The target is the anti-adapter protein IraP from Enterobacteriaceae.

Target sequence: MKHLIADLIEKIADQEASKKESLARLDALKIVVTALFAKLDSQTKDAIREHITDAFEKLAEENSSDLADLERLKEATSDLLSRKIVLPSFPAETVSSRDSR

Starting minibinder: MSEKQIKIIVLIIALFFEELKYLVPEMPAESAILTLKFAYYIVESIIEDIGAEDEEAYEILEEIKEELAKMIEEYKKIEKEEEEEAEEEENN

Co-folded model of the target and the binder:
């Protein structure tokens, strides 16, 4: 009984580690895309935002029965495209030397 | 839109498309189709904007759009299979 419980706990821990690796990969992609988007001039950024909005509207017309997930997708995309580059922090409590008010 | 701006856009789209290959298998087929259609419509709208004035960018984006269309059809088949399996279990 204790050996079965220990094996199950180890499997759950392995699954959690795999999920963390996938989330880290997604976060890395978000950082890289944000950095690339920041290299675009404002006119090009606005054009991209308009294309994304048009795509969302087409998608919403096709899936009119439940828009909650579509709204989450839209908001997450808008947040990503408006982000400034923020360097990932190593362990919390690194020196905050660039705090400005 | 300048040549450098177009190349940056293409790179962003290519990176996102490559990540989609890892993301969509982890989704229910219905969610995968939604995500792939969103990407497809974005790419389609951008292709219309840049036109054929940048031949390299046009060709890359058209290839990505076509691959997205293939993936959408693949996941539609998976969605149908999932529905048929659920109906069989319900009847038992």
């Amino acid at each position: 009984m204790k050996h079965l419980i220990a094996d199950l706990i180890e499997k759950i821990a392995d699954q959690e580690a795999s999920k963390k690796e996938s989330l880290a990969r997604l976060d890395a992609l978000k950082i890289v895309v944000t950095a690339l988007f920041a290299k675009l001039d404002s006119q090009t950024k606005d054009a991209i935002r308009e294309h994304i909005t048009d795509a969302f509207e087409k998608l919403a017309e096709e899936n009119s029965s439940d828009l909650a997930d579509l709204e989450r997708l839209k908001e997450a995309t808008s947040d990503l495209l408006s982000r400034k580059i923020v360097l990932p922090s190593f362990p919390a409590e690194t020196v905050s030397s660039r705090d400005s008010r | 839109m300048s040549e450098k701006q177009i190349k940056i856009i293409v790179l962003i789209i290519a990176l996102f498309f490559e990540e989609l290959k890892y993301l969509v298998p982890e989704m229910p087929a219905e969610s995968a189709i939604l995500t792939l259609k969103f990407a497809y419509y974005i790419v389609e709208s951008i292709i219309e904007d840049i036109g054929a004035e940048d031949e390299e960018a046009y060709e890359i984006l058209e290839e990505i759009k076509e691959e997205l269309a293939k993936m959408i059809e693949e996941y539609k088949k998976i969605e149908k299979e999932e529905e048929e399996e659920a109906e069989e279990e319900e009847n038992n």

All structures and binding outcomes here are computed predictions rather than measurements.

What happens when the binder's glutamine 5 changes to asparagine, leucine 23 to alanine and proline 25 to lysine?

Prediction: The design ranks about the same, so the starting design stays. In the first helix, Asn5 gives up hydrogen bonds to the target's Lys39 and Thr44 but adds one to Asp41, perhaps an even trade. Positions 23 and 25 had little contact to lose.

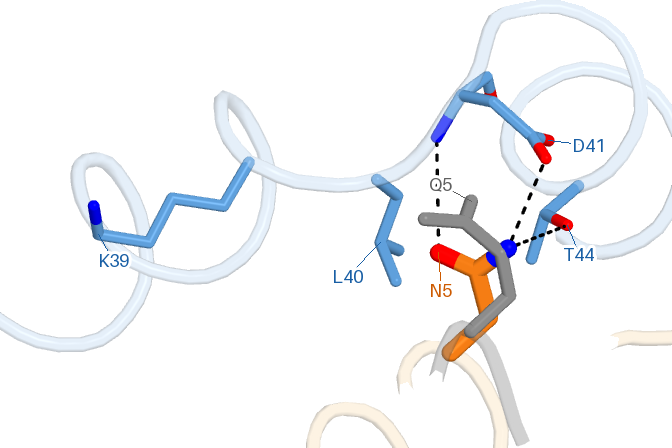
Glutamine 5 to asparagine beside the target's Lys39, Leu40, Asp41 and Thr44, with the old side chain gray, the new one orange and target residues blue. Each close-up shows one of several predicted models, with close polar atoms joined by dashes; the discussion ignores those that don't recur across predictions.

What about changing the binder's leucine 11 to tyrosine, lysine 37 to tyrosine and tyrosine 41 to lysine?

Prediction: It ranks far lower, and no reliable binding arrangement emerges. Leu11 lay against the target's Leu36, while Lys37 and Tyr41, in the second helix, both covered its Leu59 and bonded with Glu62. Any of the replacements could be responsible.

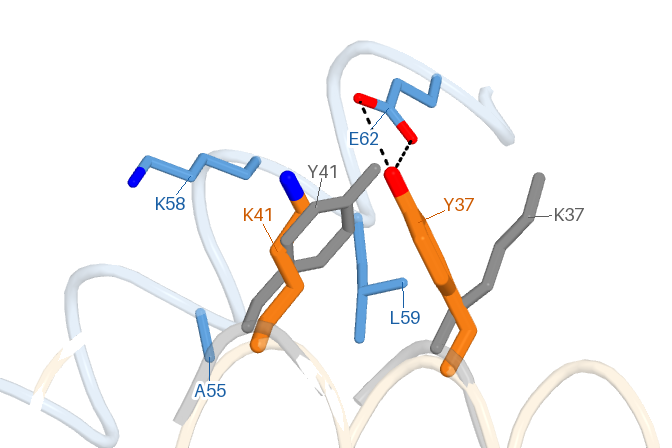
Tyrosine 41 to lysine and lysine 37 to tyrosine, with the target's Ala55, Lys58, Leu59 and Glu62.

How does the binder fare with threonine 35 to histidine?

Prediction: Predicted affinity increases, making this the best design so far. Thr35 had no lasting contact, whereas the larger histidine just reaches the target's Leu73. The binder's Ser45 also loses a hydrogen bond to the target's His51, so the contacts hardly explain the gain.

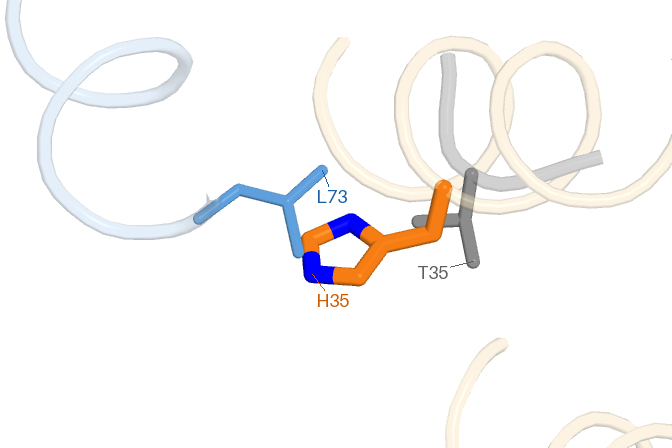
Threonine 35 to histidine near the target's Leu73.

What does leucine 23 to threonine do to the binder?

Prediction: The ranking holds steady, and the replacement is not kept. Leu23 now rests on the target's Leu26 and the smaller threonine does not, suggesting that this contact matters little.

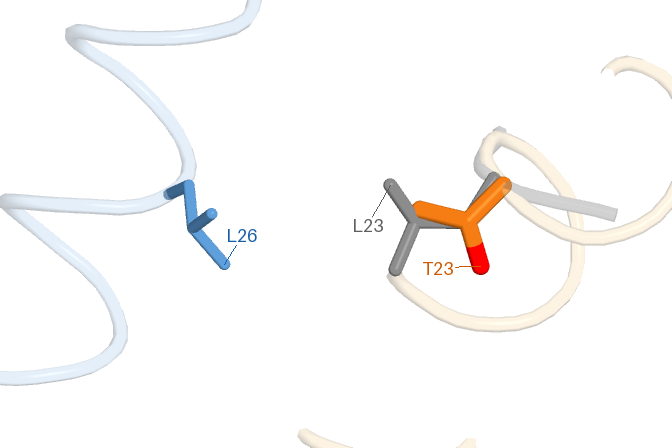
Leucine 23 to threonine beside the target's Leu26.

Suppose the binder takes leucine 23 to glutamine, isoleucine 42 to glutamate and glutamate 44 to isoleucine?

Prediction: It ranks level with the best design so far, which stays. Gln23 only grazes the target's Leu26, position 42 shifts from its Ile52 to His51, and position 44 loses a salt bridge to its Lys58. Closer packing of the binder's His35 on the target's Leu73 may compensate.

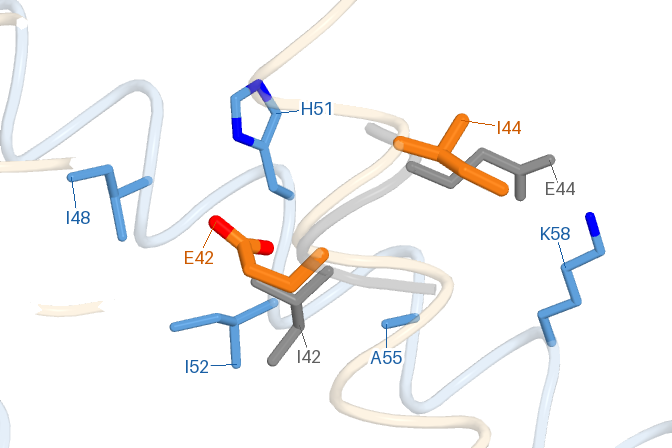
Isoleucine 42 to glutamate and glutamate 44 to isoleucine, with the target's His51, Ile52 and Lys58.

What follows from changing the binder's glutamate 19 to aspartate, glutamate 30 to asparagine and leucine 34 to tyrosine?

Prediction: The design is expected to be a much weaker binder. Asp19 keeps the salt bridge to the target's Arg25 but misses Leu26, and Asn30 loses only faint contacts. Tyr34 touches more of the target than leucine did, adding Asn63, Leu73 and a hydrogen bond to the Leu70 backbone. Extra contacts evidently do not guarantee a better fit.

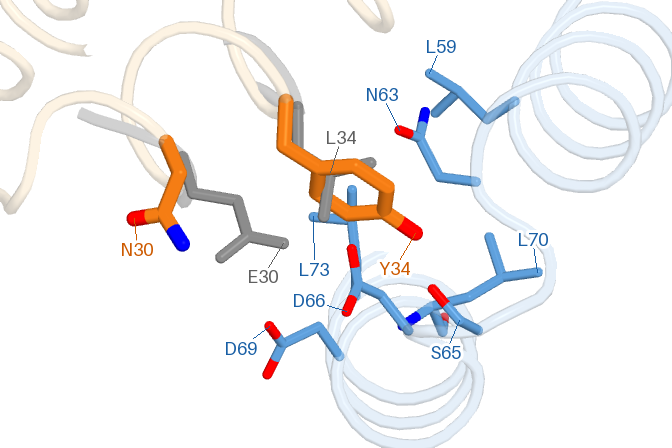
Leucine 34 to tyrosine and glutamate 30 to asparagine, with the target's Leu59, Asn63, Asp66, Leu70 and Leu73.

What if the binder combines leucine 34 to tyrosine with glutamate 44 to serine and isoleucine 46 to valine?

Prediction: Predicted affinity is lower. Leu34 touched the target's Leu59, Asp69 and Leu70, but here tyrosine retains only Leu70. Ser44 drops the salt bridge to the target's Lys58, and position 46 still just brushes its His51. Since losing that bridge was tolerated earlier, the bulky tyrosine is the likelier cause.

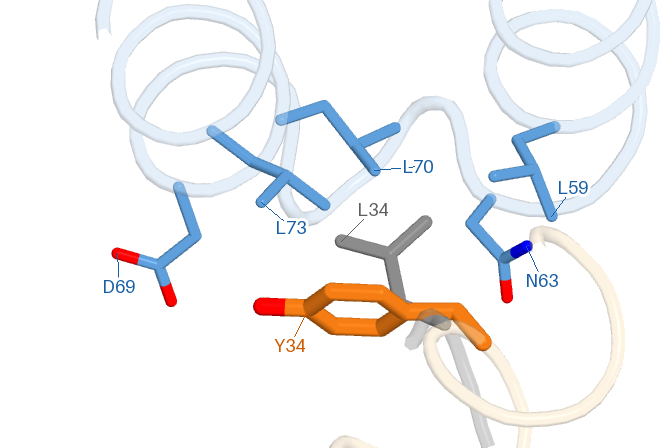
Leucine 34 to tyrosine, with the target's Leu59, Asp69 and Leu70.

How does a trial of methionine 1 to valine, isoleucine 8 to phenylalanine and isoleucine 9 to serine in the binder turn out?

Prediction: It ranks worse. Val1 leaves the target's Thr44, Phe8 loses its Leu36, and the small, polar Ser9 loses its Leu40, Thr44 and Ile48. The binder's Gln5 and Leu11 shed contacts too, so this end of the first helix appears to loosen.

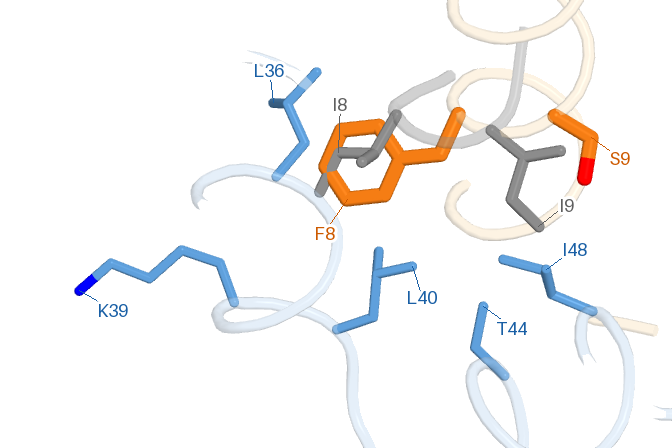
Isoleucine 8 to phenylalanine and isoleucine 9 to serine, with the target's Leu36, Leu40, Thr44 and Ile48.

What comes of glutamine 5 to glutamate, tyrosine 22 to proline and isoleucine 42 to lysine in the binder?

Prediction: Predicted affinity decreases sharply, with no dependable model of the complex. Gln5 hydrogen-bonded to the target's Lys39, Asp41 and Thr44, Tyr22 leaned on its Arg25, and Ile42 met its Ile52. Glutamate might repel Asp41, proline might disrupt the first helix, and lysine brings charge to a hydrophobic contact, but the trial cannot separate these effects.

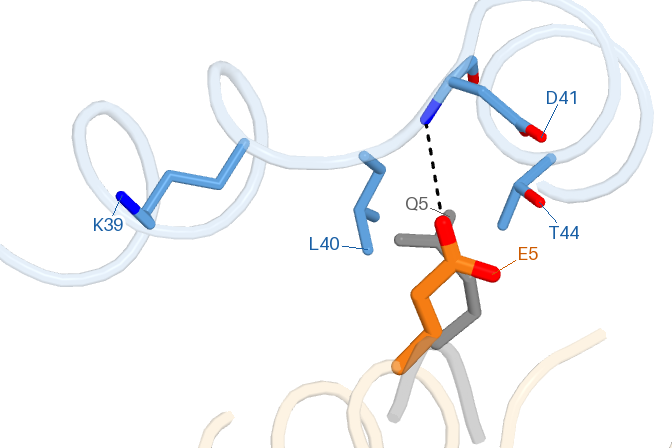
Glutamine 5 to glutamate, with the target's Lys39, Leu40, Asp41 and Thr44.

Where does the binder stand with glutamine 5 to asparagine, phenylalanine 16 to leucine and glutamate 30 to alanine?

Prediction: It ranks higher and becomes the best design so far, carrying these replacements forward with His35. Phe16 made no consistent contact, but Leu16 nestles against the target's hydrophobic Leu29 and Val33. Asn5 again hydrogen-bonds to the target's Asp41, and Ala30 gives up only glancing contacts. Leu16 is a plausible contributor, though it is not tested alone.

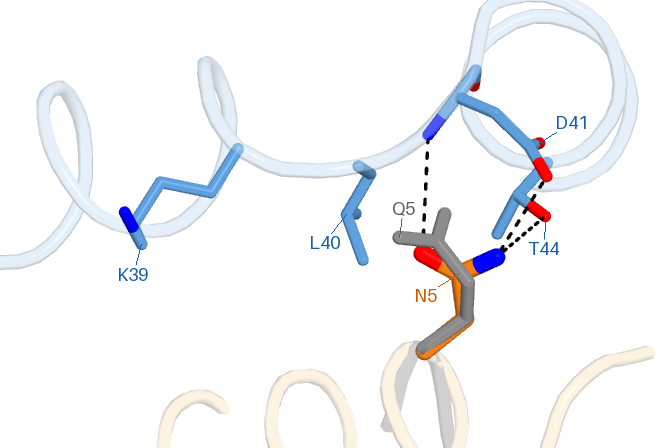
Glutamine 5 to asparagine, with the target's Lys39, Leu40, Asp41 and Thr44.

What is the effect of the binder's glutamate 85 to alanine?

Prediction: Predicted affinity is essentially unchanged, and the replacement is not adopted. Neither side chain engages the target from this spot in the third helix.

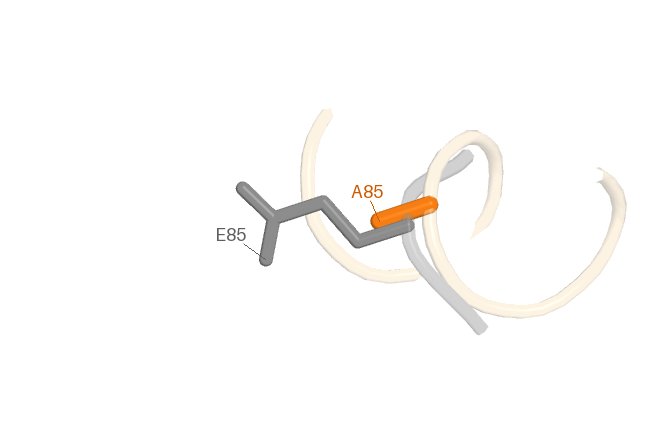
Glutamate 85 to alanine, with no target residue close enough to draw.

And if the binder's leucine 34 goes to lysine, histidine 35 to tyrosine and phenylalanine 38 to leucine?

Prediction: A weaker binder is expected. Lys34 trades packing on the target's Leu59 and Leu70 for salt bridges to Asp66 and Asp69, while Tyr35 settles against Leu73. Phe38 spanned the target's Ile52, Ala55, Phe56, Leu59, Leu73 and Thr77, but leucine reaches only Ala55 and Phe56. The new charge pairs probably cannot repay the lost hydrophobic packing.

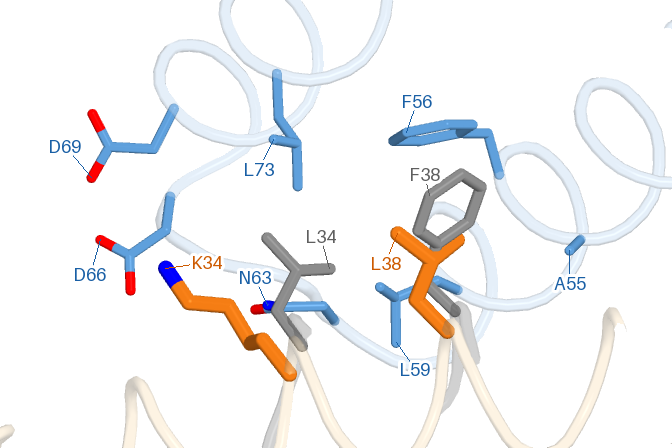
Phenylalanine 38 to leucine and leucine 34 to lysine, with the target's Ala55, Phe56, Leu59, Asp66, Asp69 and Leu73.

How does asparagine 5 to threonine affect the binder?

Prediction: It ranks neither higher nor lower, and Asn5 stays. Threonine still touches the target's Thr44 but loses Leu40 and the hydrogen bonds to Asp41, which therefore seem dispensable.

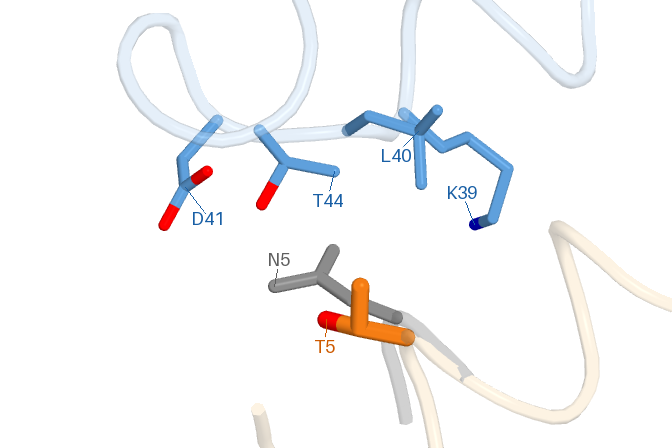
Asparagine 5 to threonine, with the target's Leu40, Asp41 and Thr44.

What about the binder's leucine 15 to isoleucine?

Prediction: Predicted affinity is much the same, so Leu15 remains. Both similarly sized hydrophobic side chains skim the target's Leu29, Val32 and Leu36, and isoleucine adds only a light touch on Val33.

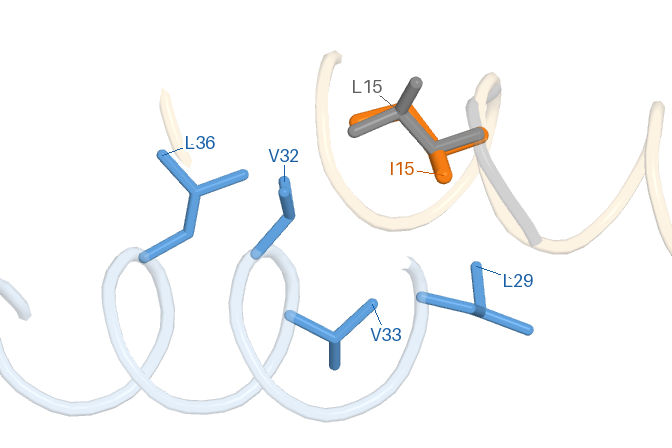
Leucine 15 to isoleucine, with the target's Leu29, Val32, Val33 and Leu36.

What happens with glutamate 19 to phenylalanine in the binder?

Prediction: The design ranks lower. Glu19 formed a salt bridge with the target's Arg25 while lying along Leu26 and Leu29. Phenylalanine contacts Arg25 and Leu29 but has no charge and misses Leu26. Together with the aspartate trial, this suggests that both charge and reach may matter.

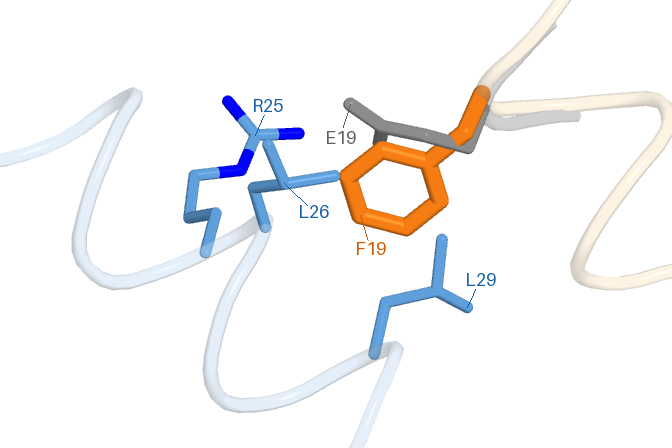
Glutamate 19 to phenylalanine, with the target's Arg25, Leu26 and Leu29.

How does the binder do with isoleucine 9 to serine, leucine 16 to valine and alanine 30 to lysine?

Prediction: It ranks about equally, leaving the best design so far in place. Ser9 has only a light hold on the target's Leu40, Thr44 and Ile48, and Val16 likewise on its Leu29 and Val33. Lys30 grazes the target's Ser64 and Asp66, and the binder's Tyr22 regains contact with the target's Arg25. These gains may offset the thinner packing, or positions 9 and 16 may tolerate smaller residues.

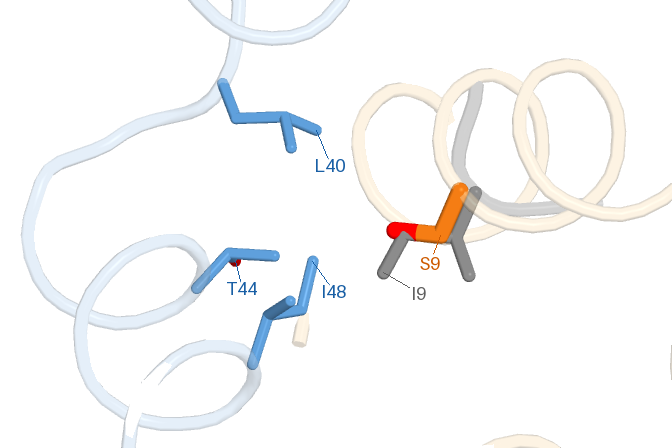
Isoleucine 9 to serine, with the target's Leu40, Thr44 and Ile48.

The best design overall carries glutamine 5 to asparagine, phenylalanine 16 to leucine, glutamate 30 to alanine and threonine 35 to histidine. It ranks far better than the starting design, and its interface is predicted with confidence.

Final sequence: MSEKNIKIIVLIIALLFEELKYLVPEMPAASAILHLKFAYYIVESIIEDIGAEDEEAYEILEEIKEELAKMIEEYKKIEKEEEEEAEEEENN

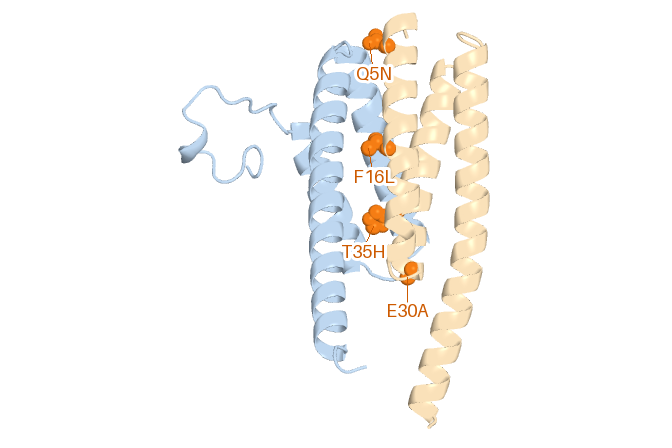
The final complex, with the target pale blue, the binder pale orange and side chains that differ from the start as orange spheres.

For IraP, the predictions favor two binder helices with hydrophobic faces. On the first, Ile8, Ile9, Leu11, Ile12 and Leu16 offer aliphatic side chains to the target's surface from Leu29 to Ile48. On the second, Leu34 and the aromatic Phe38 and Tyr41 cover the patch around the target's Leu59, with histidine preferred to threonine at binder position 35. Polar partners complete the interface: the binder's Glu19 pairs with the target's Arg25, its Lys37 and Tyr41 with Glu62, and its Asp49 with His51.

Binder position 5 accepts neutral polar residues, and positions 15, 23 and 85 tolerate the replacements tried. The predictions disfavor exchanging Glu19 for phenylalanine. Less certainly, because those replacements came in groups, they also argue against tyrosine or lysine at 34, a smaller residue at 38, a bulky ring at 8, proline at 22, and disturbing Leu11, Lys37 and Tyr41 together.